The target was a co-chaperone protein HscB homolog from Gammaproteobacteria, and the starting design was a helical minibinder of 64 residues. All structures and outcomes described here were computed predictions, with nothing measured in a laboratory.

Target sequence: MDISKNFFELFALPVSFQIDPIKLSERYLDLQKTLHPDRHAHLSDRERRLSEQYTAYLNEAVTTLKTPLPRAQYLLKLHGFDTASESSVAIDPVFLMQQMELREQLEEIPDQADPFEALDELSEEVEAMLARLRIEFEERYIAQAYEPAVALVRKMQFLEKLALEVENLEDRLDD

Starting design: SLLELKEQALAVGNRVLARKLQREIDEVEENGYSEEKLNDQLDFIKPDIEDLDFNYAQYKKEKQ

Predicted structure:
């Protein structure tokens, strides 16, 4: 296991927010195949433990790169910016007010005449906000504006939580 | 195409995405095609499309 390689290099992918998910998938499979040696019956305990550690490392890498928010956090981590430990750091007050309004809308959905229509509208609004943040993140990252990019990641974290709550409500209403 | 993406979503068992794609298909059939509107809608669900591409690549390998 080469600790001098980052996750993008592990999969032979460019270090970039945009990735080719098909190449990621195929290269993950290729690397997993190297974990199936010809002589499985003769692996030592040490060799088996190393194989398990490598498998866990591959799974961490693919999970990190596979979805936009963990990928963005990892990209910033490569440049020395930590986005995981300070979820309580002050966020733009206008954004926080908007979040409170969206959560009030979510709470009102079960009482509406057509809850599924209201849910679809809220879901689309949240997805549109996330799409804009992903575009802005990439622009700031390419421009090497890493501190503004950290602020965008924190906004994405709030919206991803809200998106999950919308999905959970949708599941409850389908019951 | 939207239909091809929907068929891929069903093949990998992602029924939520298949339903989202069906809603987009219905929108196009009812209100007509707009490249700008379609691209905006696909941008909204781009991570879902990327996840589909990842999983569909696995599905294709398993069927070979």
């Amino acid at each position: 296991m080469d600790i001098s390689k980052n996750f993008f290099e592990l999969f032979a992918l460019p270090v970039s927010f945009q990735i080719d998910p098909i190449k990621l998938s195929e290269r993950y499979l290729d690397l997993q195949k190297t974990l199936h040696p010809d002589r499985h019956a003769h692996l030592s305990d040490r060799e088996r433990r190393l194989s398990e550690q490598y498998t866990a490392y591959l799974n961490e890498a693919v999970t990190t790169l596979k979805t936009p928010l963990p990928r963005a956090q990892y990209l910033l981590k490569l440049h020395g910016f930590d986005t995981a430990s300070e979820s309580s750091v002050a966020i733009d007050p206008v954004f926080l007010m908007q979040q409170m309004e969206l959560r009030e809308q979510l709470e009102e959905i079960p009482d509406q005449a057509d809850p599924f229509e209201a849910l679809d509208e809220l879901s689309e609004e949240v997805e549109a906000m996330l799409a804009r943040l992903r575009i802005e993140f990439e622009e700031r990252y390419i421009a090497q504006a890493y501190e503004p990019a950290v602020a965008l990641v924190r906004k994405m974290q709030f919206l991803e939580k809200l998106a999950l709550e919308v999905e959970n409500l949708e599941d409850r209403l389908d019951d | 195409s939207l239909l091809e993406l929907k068929e891929q979503a069903l093949a990998v068992g992602n029924r939520v995405l298949a339903r989202k794609l069906q809603r987009e298909i219905d929108e196009v059939e009812e209100n007509g095609y707009s490249e700008e509107k379609l691209n905006d809608q696909l941008d909204f669900i781009k991570p879902d499309i990327e996840d589909l591409d990842f999983n569909y690549a696995q599905y294709k390998k398993e069927k070979q």

The binder sat mainly on its third helix. Along it, Phe44 rested against target Ala128, Pro47 against target Pro68 and Arg134, and Phe54 among target Leu24, Ser25, Val62 and Lys66. Binder Glu50 and Asp51 formed salt bridges with target Arg71 and Lys66, while binder Gln41 and Lys46 hydrogen-bonded to target Glu124 and Gln18. From the second helix, binder Arg19 and Lys20 paired with target Glu170 and Glu127.

## Step 1: Ala57Val

Binder Ala57, in the third helix, only grazed target Ile22 and Ser25. Following Ala57Val, the target was predicted to be bound far worse than by the running best, the starting design. No reliable pose emerged, so the contacts could not explain the loss.

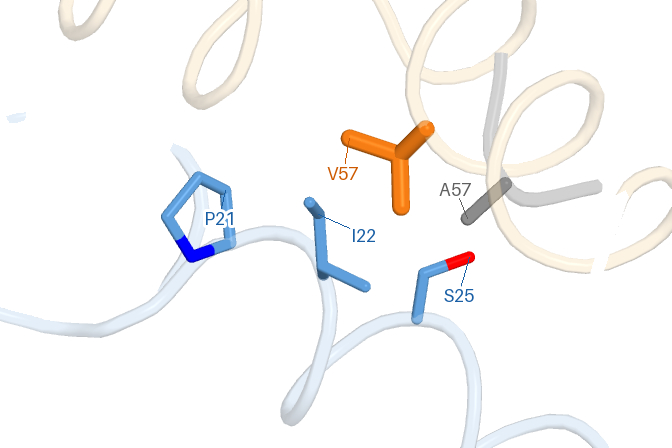
Ala57Val overlaid on the earlier pose, with the old side chain gray, the new one orange, and target Pro21, Ile22 and Ser25 blue. The close-ups each come from a single predicted structure, whose polar contacts are dashed; the text follows the consensus of the predictions, so the two can differ.

## Step 2: Lys20Val

Binder Lys20 reached from the second helix to form a salt bridge with target Glu127. Against the running best, Lys20Val was computed to be much weaker. The variant had no dependable placement, plausibly because short, uncharged valine could not replace that charge pair.

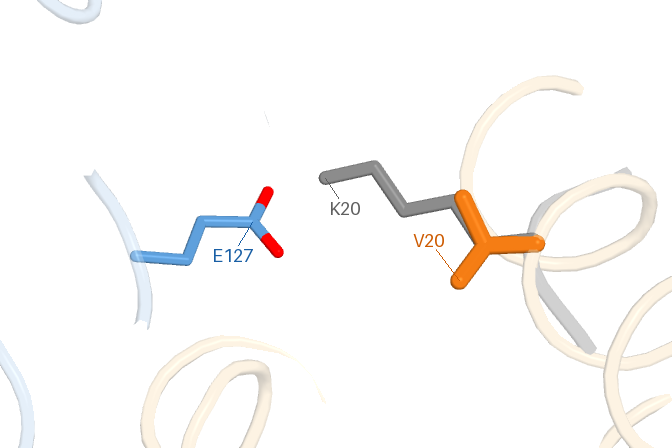
Lys20Val overlaid on the earlier pose, with target Glu127.

## Step 3: Ile45Val

Ile45, in the binder's third helix, made only glancing contact with target Glu127. Ile45Val greatly weakened predicted binding and left the pose uncertain. So marginal a contact hardly explained this; the lost methyl group may have supported the binder's own packing.

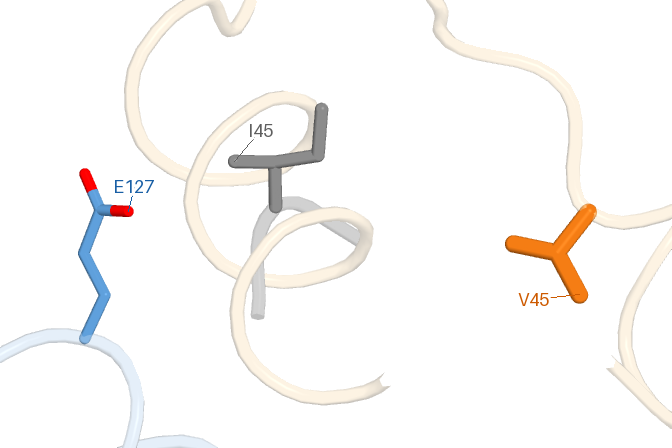
Ile45Val overlaid on the earlier pose, with target Glu127.

## Step 4: Phe44His + Asp51Pro

Binder Phe44 lay against target Ala128 and made a backbone hydrogen bond to Arg134, while binder Asp51 paired with target Lys66. In the prediction, the Phe44His + Asp51Pro variant seemed to bind far less strongly than the running best. It found no convincing pose. Proline could have distorted the third helix, and histidine is more polar than phenylalanine, but their effects were not separated.

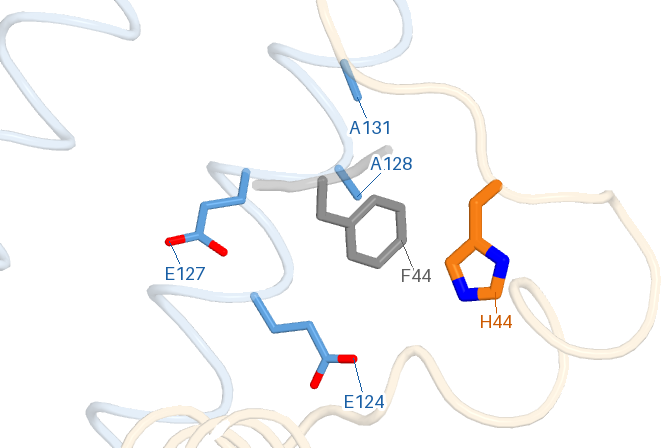
Phe44His overlaid on the earlier pose, with target Glu124, Glu127, Ala128 and Ala131.

## Step 5: Asp51Gln

This substitution put a neutral amide where binder Asp51 had formed its salt bridge with target Lys66. Following Asp51Gln, binding was expected to be far worse than with the running best. The complex could not be modelled with confidence. Glutamine suits helices well, so the missing negative charge was the likelier cause.

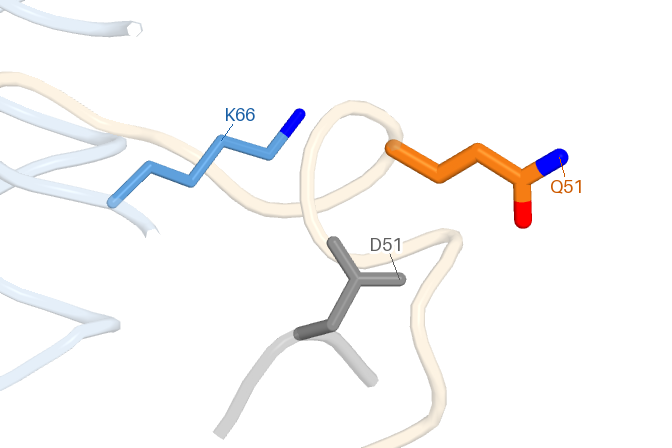
Asp51Gln overlaid on the earlier pose, with target Lys66.

## Step 6: Asp51Ile + Gln58Val

Binder Asp51 paired with target Lys66, and Gln58, two turns along the helix, leaned on target Leu29. Compared with the running best, Asp51Ile + Gln58Val was predicted to be much weaker, with no trustworthy pose. Losing the charge at position 51 again fitted the result, although two added β-branched residues might also have destabilized the helix.

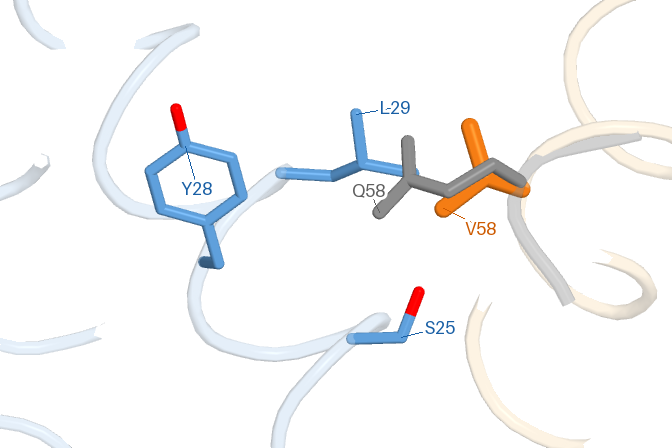
Gln58Val overlaid on the earlier pose, with target Ser25, Tyr28 and Leu29.

## Step 7: Glu50Leu

Binder Glu50, midway along the third helix, touched target Pro21 and formed a salt bridge with Arg71. Glu50Leu sharply weakened modelled binding, and the binder's placement became unreliable. Leucine might still have covered the proline, but it offered nothing to the arginine's charge, which probably mattered more.

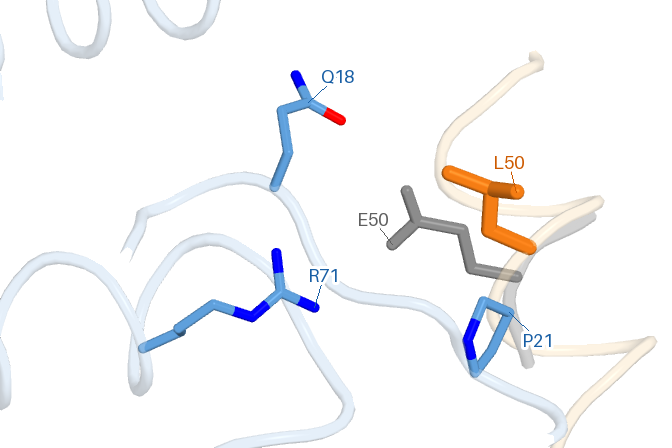
Glu50Leu, with target Gln18, Pro21 and Arg71.

## Step 8: Phe44Ile

Binder Phe44 met target Ala128, and its backbone hydrogen-bonded to target Arg134. The Phe44Ile variant appeared, as modelled, to bind more strongly than the running best and was carried forward. Ile44 kept both interactions and also packed against target Glu127. A compact, branched hydrophobic side chain probably fitted this helical surface better than the ring.

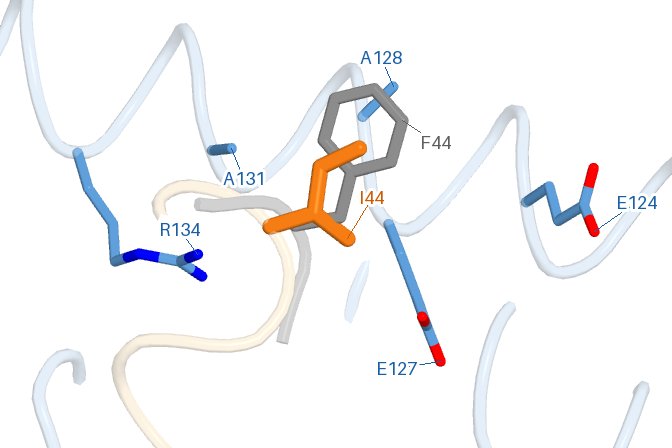
Phe44Ile, with target Glu124, Glu127, Ala128, Ala131 and Arg134.

## Step 9: Glu24Ile + Ala57Val

Binder Glu24, in the second helix, had no persistent target contact, while binder Ala57 now rested on target Ile22. Following Glu24Ile + Ala57Val, the target was predicted to be bound better than by the running best, and both substitutions were kept alongside Phe44Ile.

Ile24 made no steady contact either, but Val57 spread across target Ile22, Ser25 and Glu26. That broader packing may have helped, yet the same valine had fared very badly in step 1. Ile44 may have seated the helix so that valine fitted, or Ile24 may have acted through the binder's fold. Neither substitution in this pair could be credited alone.

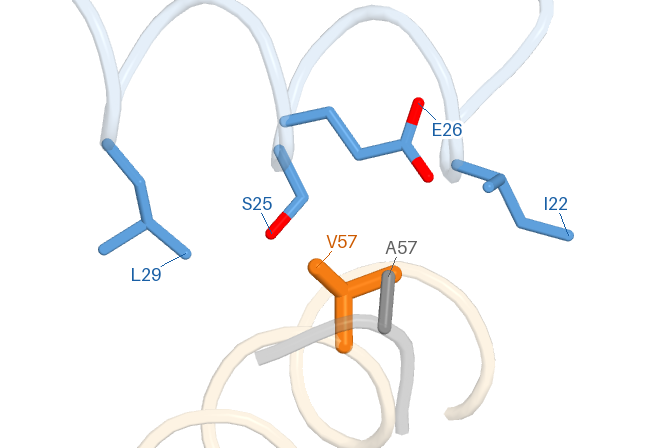
Ala57Val, with target Ile22, Ser25, Glu26 and Leu29.

## Step 10: Ser1Gly

Ser1, in the loop at the binder's amino terminus, had no lasting contact with the target. Against the running best, Ser1Gly was computed to be roughly equivalent and was not kept. Glycine also stayed off the interface, which likely explained the indifference.

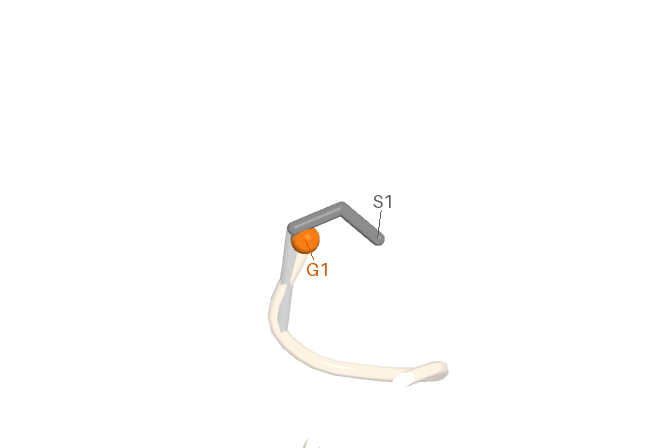
Ser1Gly, with no target residue near enough to be drawn.

## Step 11: Leu3Glu

Leu3, in the binder's first helix, did not consistently touch the target. Leu3Glu left predicted binding about as it was, and the running best stood. Glu3 likewise found no partner on the target. Elsewhere, binder Lys61 came close to target Lys33, a meeting of like charges that carried no evident cost.

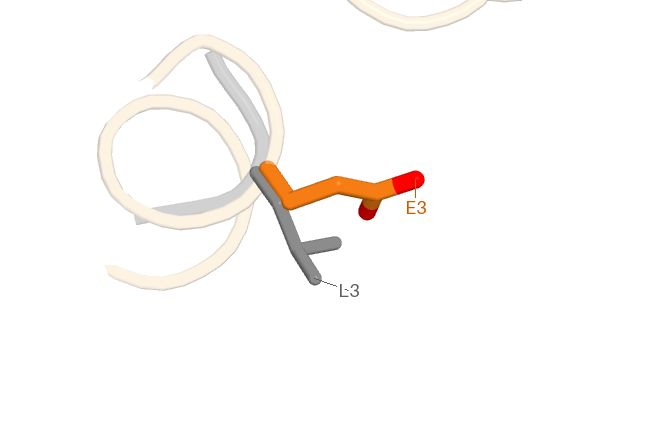
Leu3Glu, with no target residue close enough to be shown.

## Step 12: Lys20Met + Glu50Met

Binder Lys20 paired with target Glu127, and binder Glu50 paired with target Arg71 while touching Pro21. The modelled Lys20Met + Glu50Met variant seemed to bind far less strongly than the running best, and no credible pose remained. Methionine retains much of each side chain's reach but none of its charge. Together with steps 2 and 7, this suggested that hydrophobic contact could not stand in for these salt bridges.

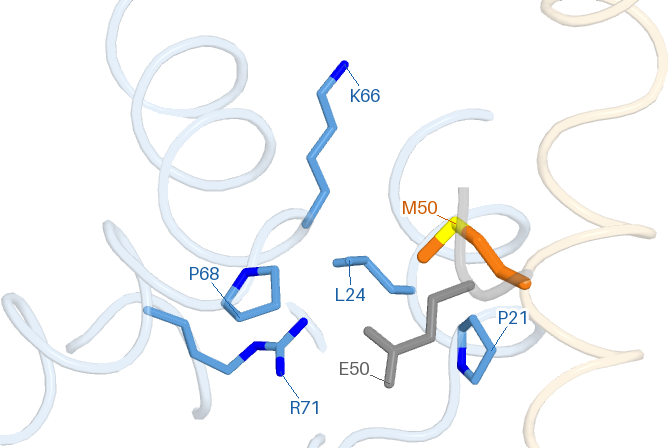
Glu50Met, with target Pro21, Leu24, Lys66, Pro68 and Arg71.

## Step 13: Phe54Ile + Lys61Tyr

Binder Phe54 nestled among target Leu24, Ser25, Tyr28, Val62 and Lys66, with a backbone hydrogen bond to Ser25. Binder Lys61, near the end of the same helix, lay on target Leu29. Following Phe54Ile + Lys61Tyr, binding was expected to be far worse than with the running best, and the pose was unresolved. Isoleucine may have underfilled the site occupied by the ring, though the bulky tyrosine could also have contributed.

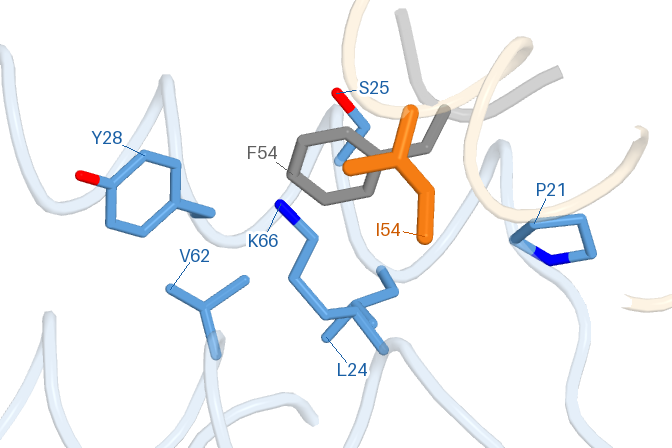
Phe54Ile, with target Pro21, Leu24, Ser25, Tyr28, Val62 and Lys66.

## Step 14: Glu50Asp + Lys61Glu

Binder Glu50 touched target Pro21 and paired with Arg71, while binder Lys61 contacted target Leu29. Relative to the running best, Glu50Asp + Lys61Glu was predicted to be about equivalent and was not adopted.

The shorter Asp50 still touched Pro21 but lost the salt bridge, and binder Lys46 lost its hydrogen bond to target Gln18. Glu61 stayed on Leu29 and gained a salt bridge with target Lys33. The gain may have offset the losses. Alternatively, a negative charge near Arg71 may have sufficed without direct pairing, something neither leucine nor methionine had provided.

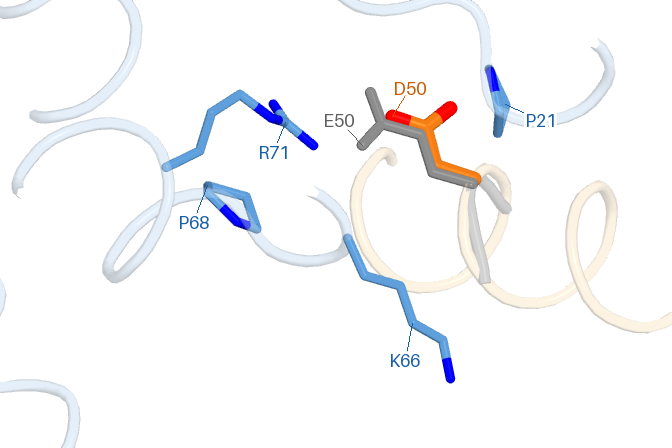
Glu50Asp, with target Pro21, Lys66, Pro68 and Arg71.

## Step 15: Glu62Ala

Glu62, late in the binder's third helix, had no regular partner on the target. Glu62Ala left computed binding essentially unchanged and was set aside. Alanine made no steady contact either and probably preserved the helix.

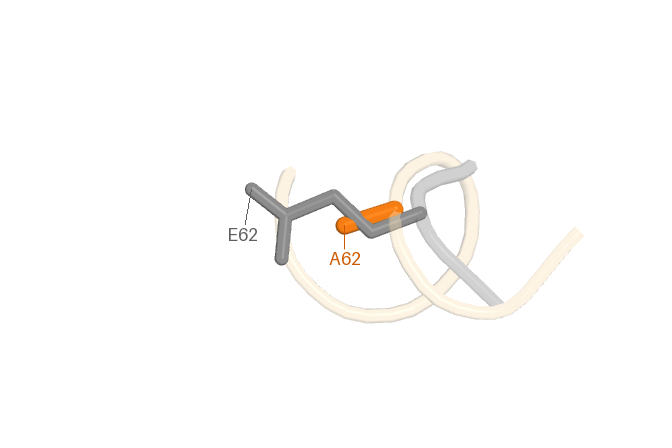
Glu62Ala, with no target residue near enough to appear.

## Step 16: Ile44Val + Phe54Trp

Binder Ile44 packed against target Glu127 and Ala128, and binder Phe54 against target Leu24, Ser25, Tyr28, Val62 and Lys66. In the prediction, the Ile44Val + Phe54Trp variant appeared to bind less strongly than the running best and was dropped.

Both new residues kept the same partners, including the backbone hydrogen bonds to target Arg134 and Ser25, so the contacts did not explain the decline. Valine may have been too small or tryptophan too large, but neither was tried alone.

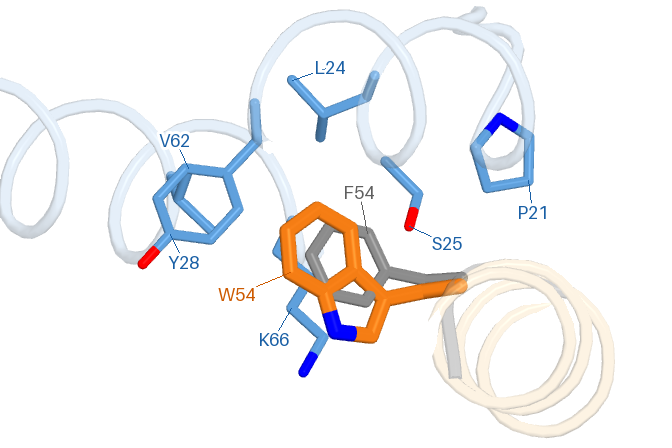
Phe54Trp, with target Pro21, Leu24, Ser25, Tyr28, Val62 and Lys66.

## The resulting design

The best design overall came from step 9 and carried Glu24Ile + Phe44Ile + Ala57Val. It was predicted to bind far better than the start, with a confidently modelled interface.

Final design: SLLELKEQALAVGNRVLARKLQRIIDEVEENGYSEEKLNDQLDIIKPDIEDLDFNYVQYKKEKQ

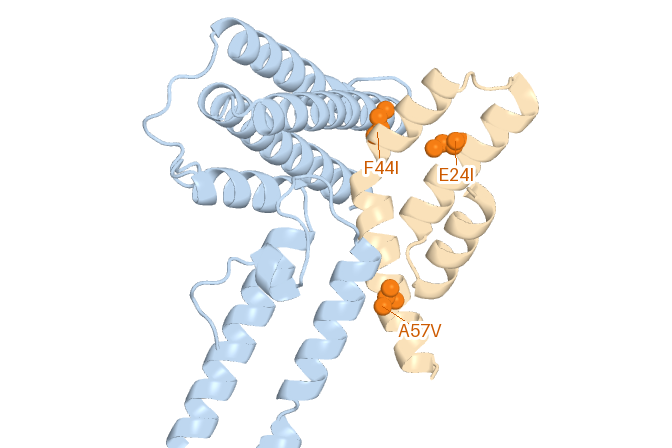
The whole final complex, with the target pale blue, the binder pale orange, and the side chains that differ from the start as orange spheres.

## What the target wanted

The predictions favored a helix presenting well-sized hydrophobic side chains: isoleucine at binder position 44 against target Glu127 and Ala128, and phenylalanine at 54 among target Leu24, Tyr28 and Val62. Valine at 57 covered target Ile22, Ser25 and Glu26, but was favored only in the company of Ile44 and Ile24. Binder Asp43, Lys46, Pro47 and Asp53 also lined the interface and were never varied, while Gln58 and Lys61 covered target Leu29.

The predictions also favored complementary charges, with lysine at binder position 20 facing target Glu127 and an acidic residue at 50 facing target Arg71. Aspartate there was tolerated alongside glutamate at 61. Every variant replacing binder Asp51 fared very badly, although its salt bridge was absent from the final interface, so its later role remained uncertain.

The changes to avoid, by these predictions, were removing the charges at binder positions 20, 50 and 51, shortening Ile45 and, on the evidence of paired substitutions only, resizing Phe54 or adding a proline within the third helix. The substitutions at positions 1, 3 and 62, which lacked steady target contacts, made little difference to predicted binding.